Mutational analysis of a minibinder against Discriminator of mRNA degradation

The site considered here, on the protein Discriminator of mRNA degradation, posed a problem of mixed chemistry. Its helices, strands and loops placed aromatic and aliphatic side chains among charged groups and polar backbone atoms. Covering nonpolar surface is generally favorable, but polar groups stripped of water need new partners, and a binder had to reconcile both demands within one fold.

The target sequence, possibly a single domain of the protein, was: MTKMWWCHGVYNVYEYGRFKMSSTYARRVNAKTQVDAACEIVEWYAEFNAIEYMYEIVTINVVQIDTSLIQ

The starting design, a helical minibinder of 80 residues, was: MTEEERERQQAIENVVSAKRQTAASLGVSAEDAEAIIDEFLEELAGQDFDPDSFPEEAQNFAARNLMKFIRRYFARKAAQ

This is the structural model for those sequences.
Amino acid sequence: MTKMWWCHGVYNVYEYGRFKMSSTYARRVNAKTQVDAACEIVEWYAEFNAIEYMYEIVTINVVQIDTSLIQ
Amino acid sequence: MTEEERERQQAIENVVSAKRQTAASLGVSAEDAEAIIDEFLEELAGQDFDPDSFPEEAQNFAARNLMKFIRRYFARKAAQ
């Protein structure tokens, strides 16, 4: 059964291999497991990676959202 | 150890630092995280990187391949 997760953490940005900045992210993810949610976060940022700049996920904090209280 | 070897070792240590933090944030023990890092380093060593841009290429490889090794770890744990 797919669950809802709140995923947040830190990522780094590199421009032509040189560190440019660190920032934070926060995103809701639907997934069956905590690891699946983490994988979606990493894959999401990896889709934007290019030779000119790269995103590197550093931390991933995954908290399950209890949707039973919303239903 | 030559100066070139020391510089390459430092670049590798920089790359694995973020990987340790990611594994820890997902609840992986330090012992198991080191096993994951060992698998990563074996695959990193198999890459044919330009030695003049080794730190940049190692960083790109880590960014693109991080979850492959962590997912493999969790799959093994689920099978136990």

All structures and effects on binding were computed rather than measured. The starting design could not be placed on the target with confidence. Each candidate carried one mutation and was compared with the template, the best design up to that point.

1. P55Q, in helix 3 of the binder, increased predicted affinity and was carried forward. The complex could now be modelled with confidence, and Gln55 formed a hydrogen bond to the backbone of Gly17 in a target loop. Proline cannot donate such a bond and also constrains a helix, so either its removal or the new amide may have been responsible.

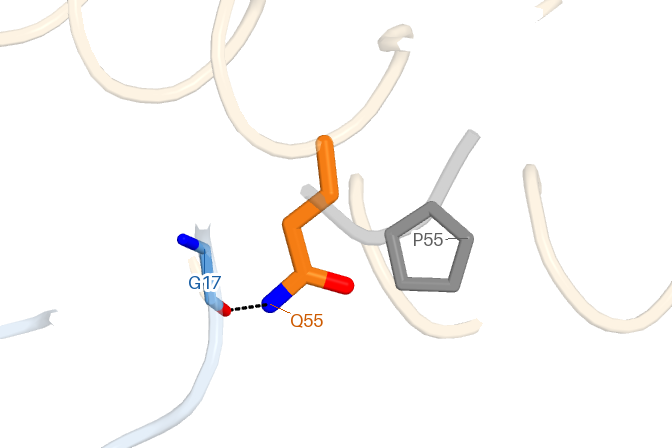
P55Q near target Gly17, with the old side chain in gray, the new one in orange and the target in blue. Here and below, any dashes link polar atoms that lie close in one sampled model; the description keeps to bonds found in a majority of the models.

2. R71I, also in helix 3, weakened predicted binding and was discarded. Arg71 had formed a salt bridge with Asp36 and rested against Cys39 on the target helix; with isoleucine, no reliable binding arrangement emerged. The charge pair probably helped to locate the binder, a role that a short nonpolar side chain could not fill.

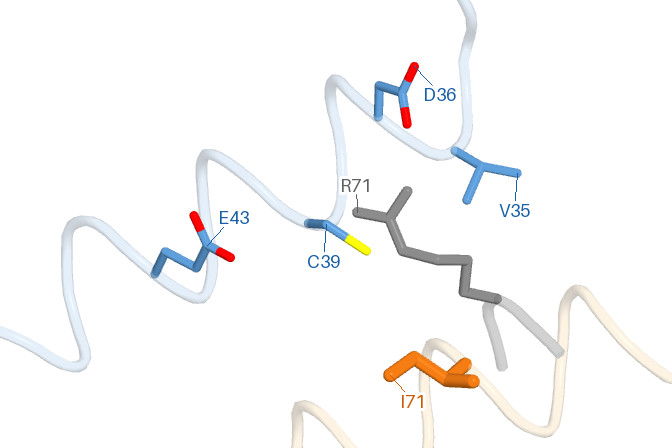
R71I with target Val35, Asp36, Cys39 and Glu43.

3. The E56F candidate outperformed the template in silico and replaced it. Glu56 of binder helix 3 had lain against target Tyr16 and Gly17, whereas phenylalanine reached Ala50, Ile51 and Met54. This nonpolar patch plausibly rewarded a ring that could be buried without the cost of desolvating a carboxylate. Binder Arg64 also gained a hydrogen bond to the backbone of target Ala46.

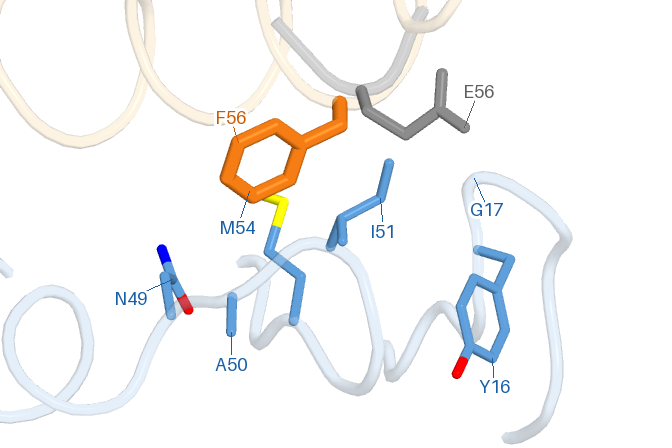
E56F with target Tyr16, Gly17, Ala50, Ile51 and Met54.

4. With M67V in helix 3, predicted binding was stronger, and the mutation was kept. Methionine had contacted Ala38, Cys39 and Val42 of the target helix; valine met Cys39, Val42 and Glu43. Binder Leu66 and Ile70 now reached target Val42 and Cys39, respectively, suggesting that the shorter side chain let the helices fit more closely. This apparently outweighed the loss of the Arg64 hydrogen bond and of contacts from binder Ser25 and Leu26 to target Ile60 and Ala38.

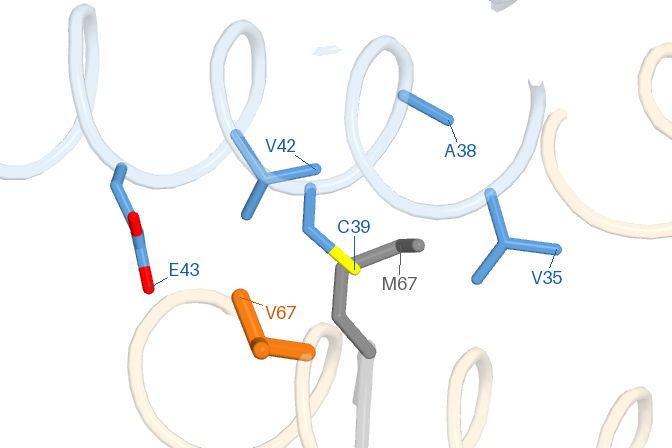
M67V beside target Ala38, Cys39, Val42 and Glu43.

5. Q59F raised predicted affinity and entered the template. In helix 3, Gln59 had touched Tyr14 and Met54 on the target strands and hydrogen-bonded to target Glu56. Phenylalanine gave up that bond but contacted all three residues, its ring presumably better suited to aromatic and sulfur-containing neighbors. Binder Asn14 also came to rest on target Tyr14, and binder Asn60 gained a hydrogen bond to target Asn49.

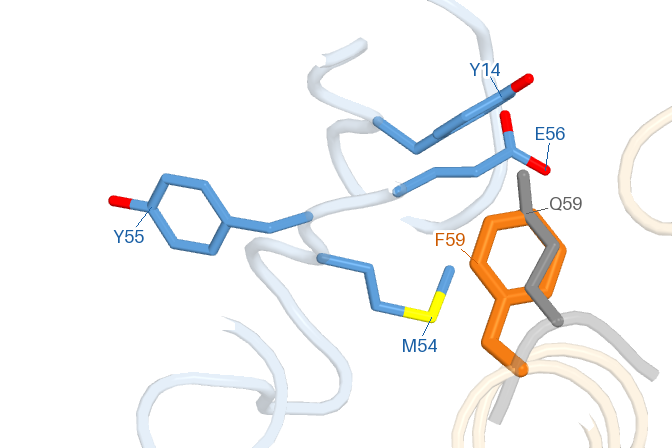
Q59F with target Tyr14, Met54, Tyr55 and Glu56.

6. R8Q, in helix 1, left predicted binding essentially unchanged, and the template retained arginine. Neither side chain made a persistent contact with the target, consistent with a position outside the interface where the charge mattered little.

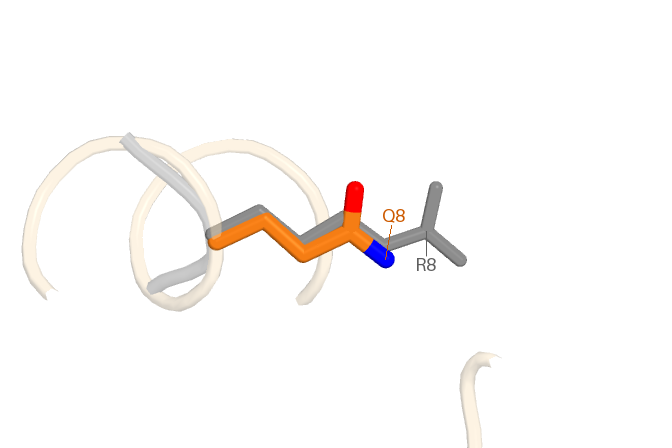
R8Q, with no target residue near enough to be drawn.

7. A18S was expected to hurt binding and was not adopted. Ala18 in binder helix 1 had sat against target Glu56, and serine preserved that contact while adding a hydrogen bond to the same residue. The bond may not have repaid the cost of removing water from a hydroxyl in a close-fitting space.

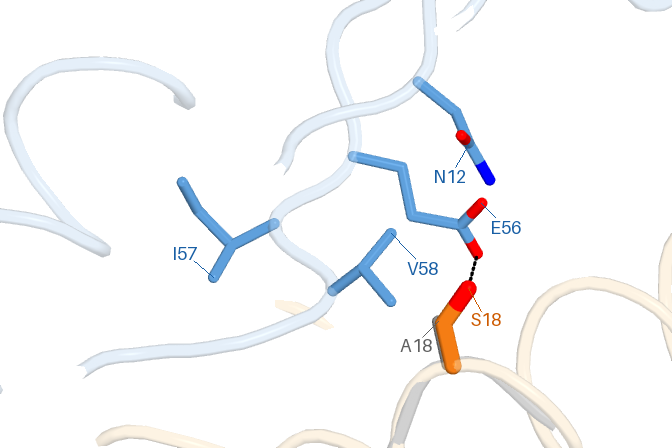
A18S with target Asn12, Glu56, Ile57 and Val58.

8. Q55W strengthened predicted binding, and tryptophan superseded glutamine in the template. Where Gln55 had by then simply rested against target Gly17, the indole covered both Tyr16 and Gly17. Glycine leaves the backbone accessible, so this loop probably suited a broad, flat ring. Elsewhere, binder Ala18 gained contact with target Val58, while binder Phe56 lost contact with target Met54.

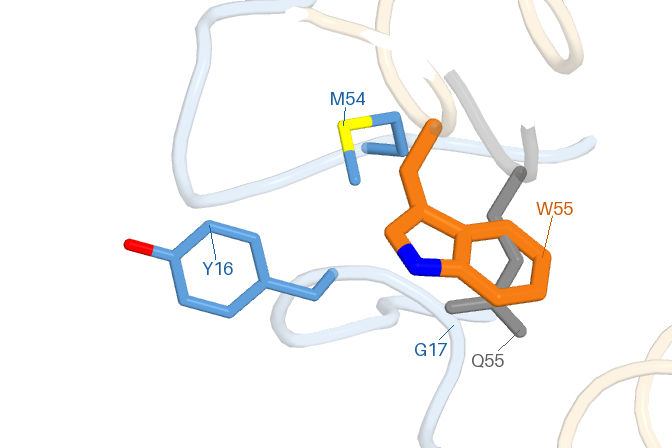
Q55W beside target Tyr16, Gly17 and Met54.

9. The V15L candidate underperformed in silico and was set aside. Val15 in helix 1 had only grazed target Tyr14 and Glu56, and leucine kept just the marginal contact with Glu56. Binder Phe56 meanwhile exchanged target Asn49 for Met54. These small shifts did not clearly explain the result.

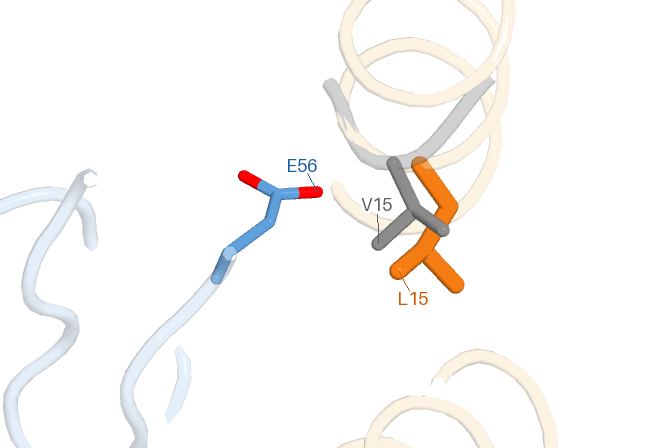
V15L next to target Glu56.

10. With F59Y, predicted affinity decreased, so phenylalanine stayed. The template ring contacted target Tyr14 and Met54, and tyrosine touched Glu56 as well. Binder Trp55 gained target Ile51 and Phe56 moved from Asn49 to Met54, but binder Asn14 and Ala18 parted from target Tyr14 and Val58. Accommodating the added hydroxyl may have disturbed the seating of helix 1.

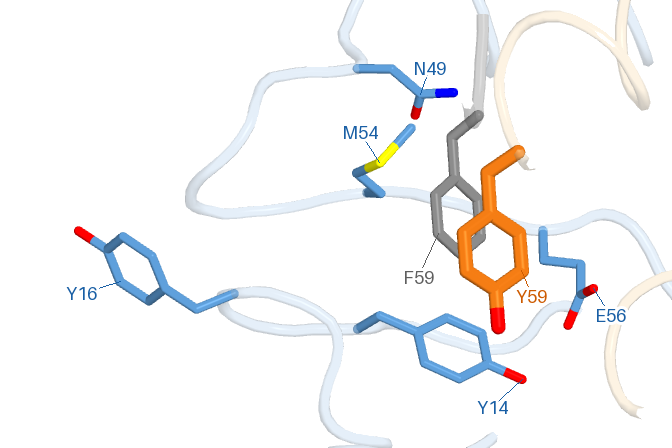
F59Y with target Tyr14, Tyr16, Asn49, Met54 and Glu56.

11. E7R gave weaker predicted binding and was dropped. Glu7 in helix 1 had lain at the fringe of the interface, brushing target Gly17 and Arg18. The mutation put a positive charge near that arginine, making repulsion a likely cause. Binder Ala18 also lost target Val58, and Phe56 again traded Asn49 for Met54.

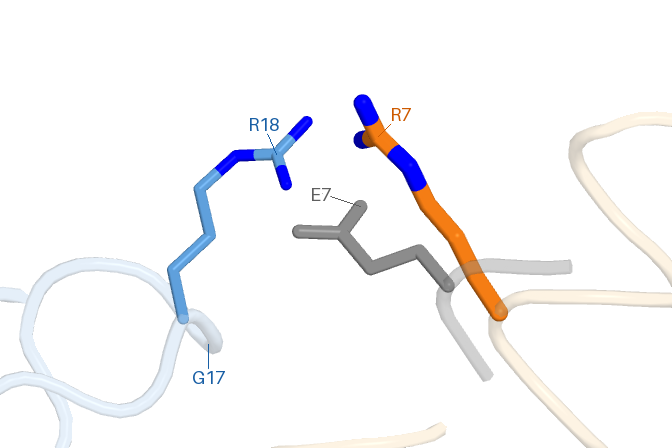
E7R near target Gly17 and Arg18.

12. Q21I lowered predicted affinity, leaving the template unchanged. Both side chains at this helix 1 position lay against target Val58, so the more hydrophobic one acquired no new partner. Binder Ala18 lost its own contact with Val58, perhaps because the branched isoleucine held the helix away from the strand.

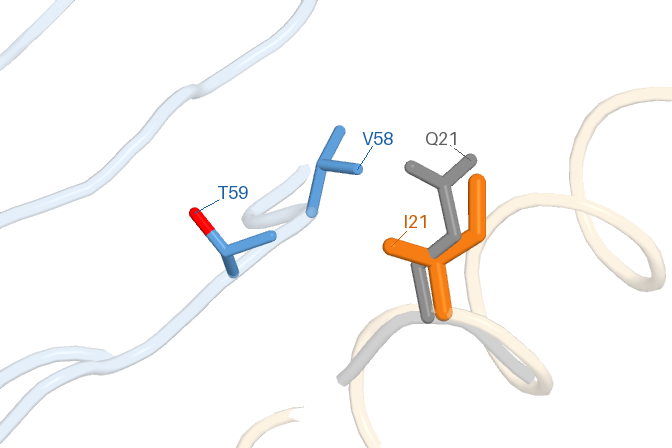
Q21I with target Val58 and Thr59.

13. S25H made predicted binding far weaker and was rejected. Ser25 in helix 1 had touched target Thr59 and hydrogen-bonded to the backbone of Ile60. Histidine kept only the Thr59 contact, and binder Leu26 also separated from Ile60. The imidazole was probably too bulky to reproduce the close approach of serine, and a new hydrogen bond from binder Trp55 to the backbone of target Tyr16 did not compensate.

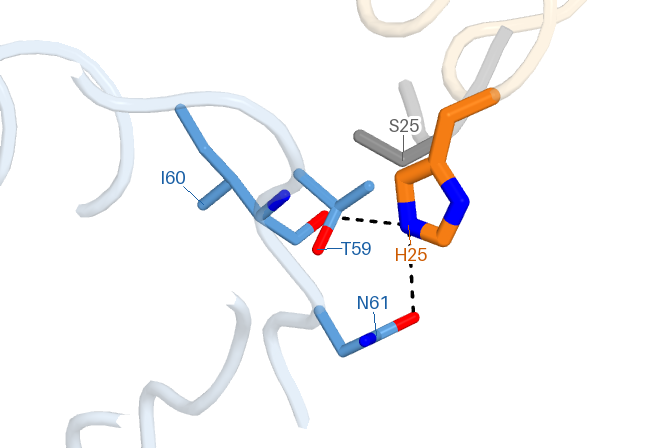
S25H beside target Thr59, Ile60 and Asn61.

14. T22S had no appreciable effect on predicted affinity, and threonine was retained. Thr22 in helix 1 had hydrogen-bonded to the backbone of target Ile57 and Val58, shared a main-chain hydrogen bond with Val58 and touched Ile60. Serine preserved the bonds and lost only the Ile60 contact, suggesting that the methyl group was dispensable.

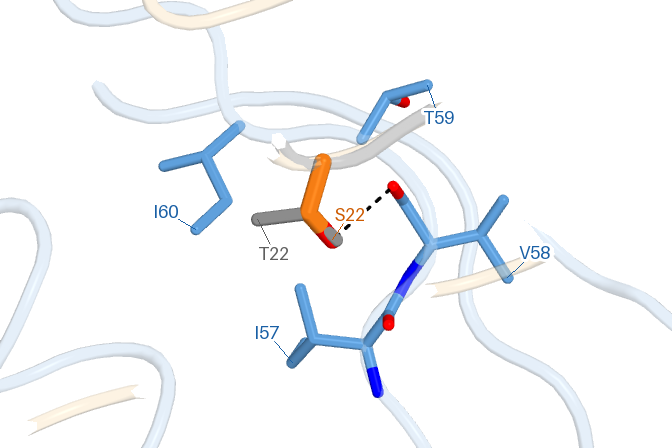
T22S with target Ile57, Val58, Thr59 and Ile60.

15. The T22L candidate underperformed in silico by a wide margin and was not kept. Leucine maintained the main-chain bond to target Val58 and lay against Val58, Thr59 and Ile60, but the other hydrogen bonds to the strand backbone disappeared. Taken with the tolerance of serine, this implied that the position needed a small hydroxyl-bearing residue, for which extra nonpolar contact was no substitute.

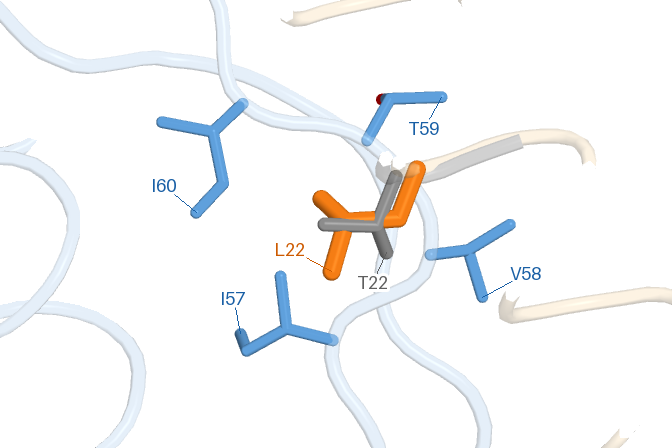
T22L alongside target Ile57, Val58, Thr59 and Ile60.

16. N14Y, in helix 1, was expected to hurt binding and was not carried forward. Binder Asn14 had contacted target Tyr14, and the larger side chain reached target Phe19 too. Binder Phe56 regained target Met54, but Ala18 once more lost target Val58. The added aromatic contact may have come at the expense of the fit farther along the helix.

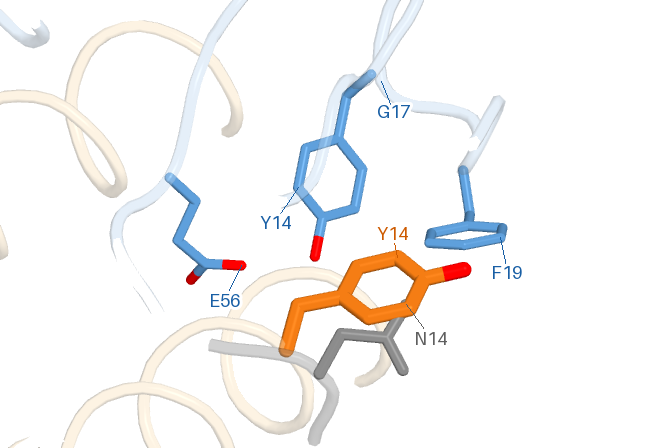
Binder mutation N14Y with target Tyr14, Gly17, Phe19 and Glu56.

The best design overall was candidate 8, which differed from the start by P55W/E56F/Q59F/M67V. Its predicted binding was far stronger than that of the starting design, and its interface was modelled with confidence.

Its sequence was: MTEEERERQQAIENVVSAKRQTAASLGVSAEDAEAIIDEFLEELAGQDFDPDSFWFEAFNFAARNLVKFIRRYFARKAAQ

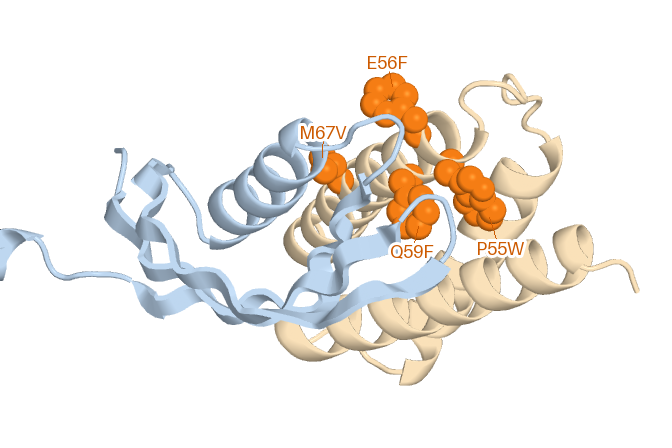
The final complex, with the target in pale blue, the binder in pale orange and the side chains that differ from the start as orange spheres.

The predictions favored a binder that used different chemistry on its two contacting helices. On helix 3, they favored aromatic rings over the target loops and strands: Trp55 against Tyr16 and Gly17, Phe56 against Asn49, Ala50 and Ile51, and Phe59 against Tyr14 and Met54, with binder Asn60 hydrogen-bonded to Asn49. The target helix was best met by a compact Val67, accompanied by nonpolar Leu66, Ile70 and Phe74, and by Arg71 paired with target Asp36.

On helix 1, the predictions favored small residues along the target strand from Glu56 to Ile60: alanine at position 18, threonine or serine at 22 and serine at 25, the latter two positions hydrogen-bonding to the target backbone. They argued most strongly against bulky replacements for those hydroxyl-bearing residues. They also disfavored losing the salt bridge, placing a positive charge near target Arg18, adding a hydroxyl at binder position 18 or 59, and introducing the larger or more hydrophobic side chains tried at binder positions 14, 15 and 21.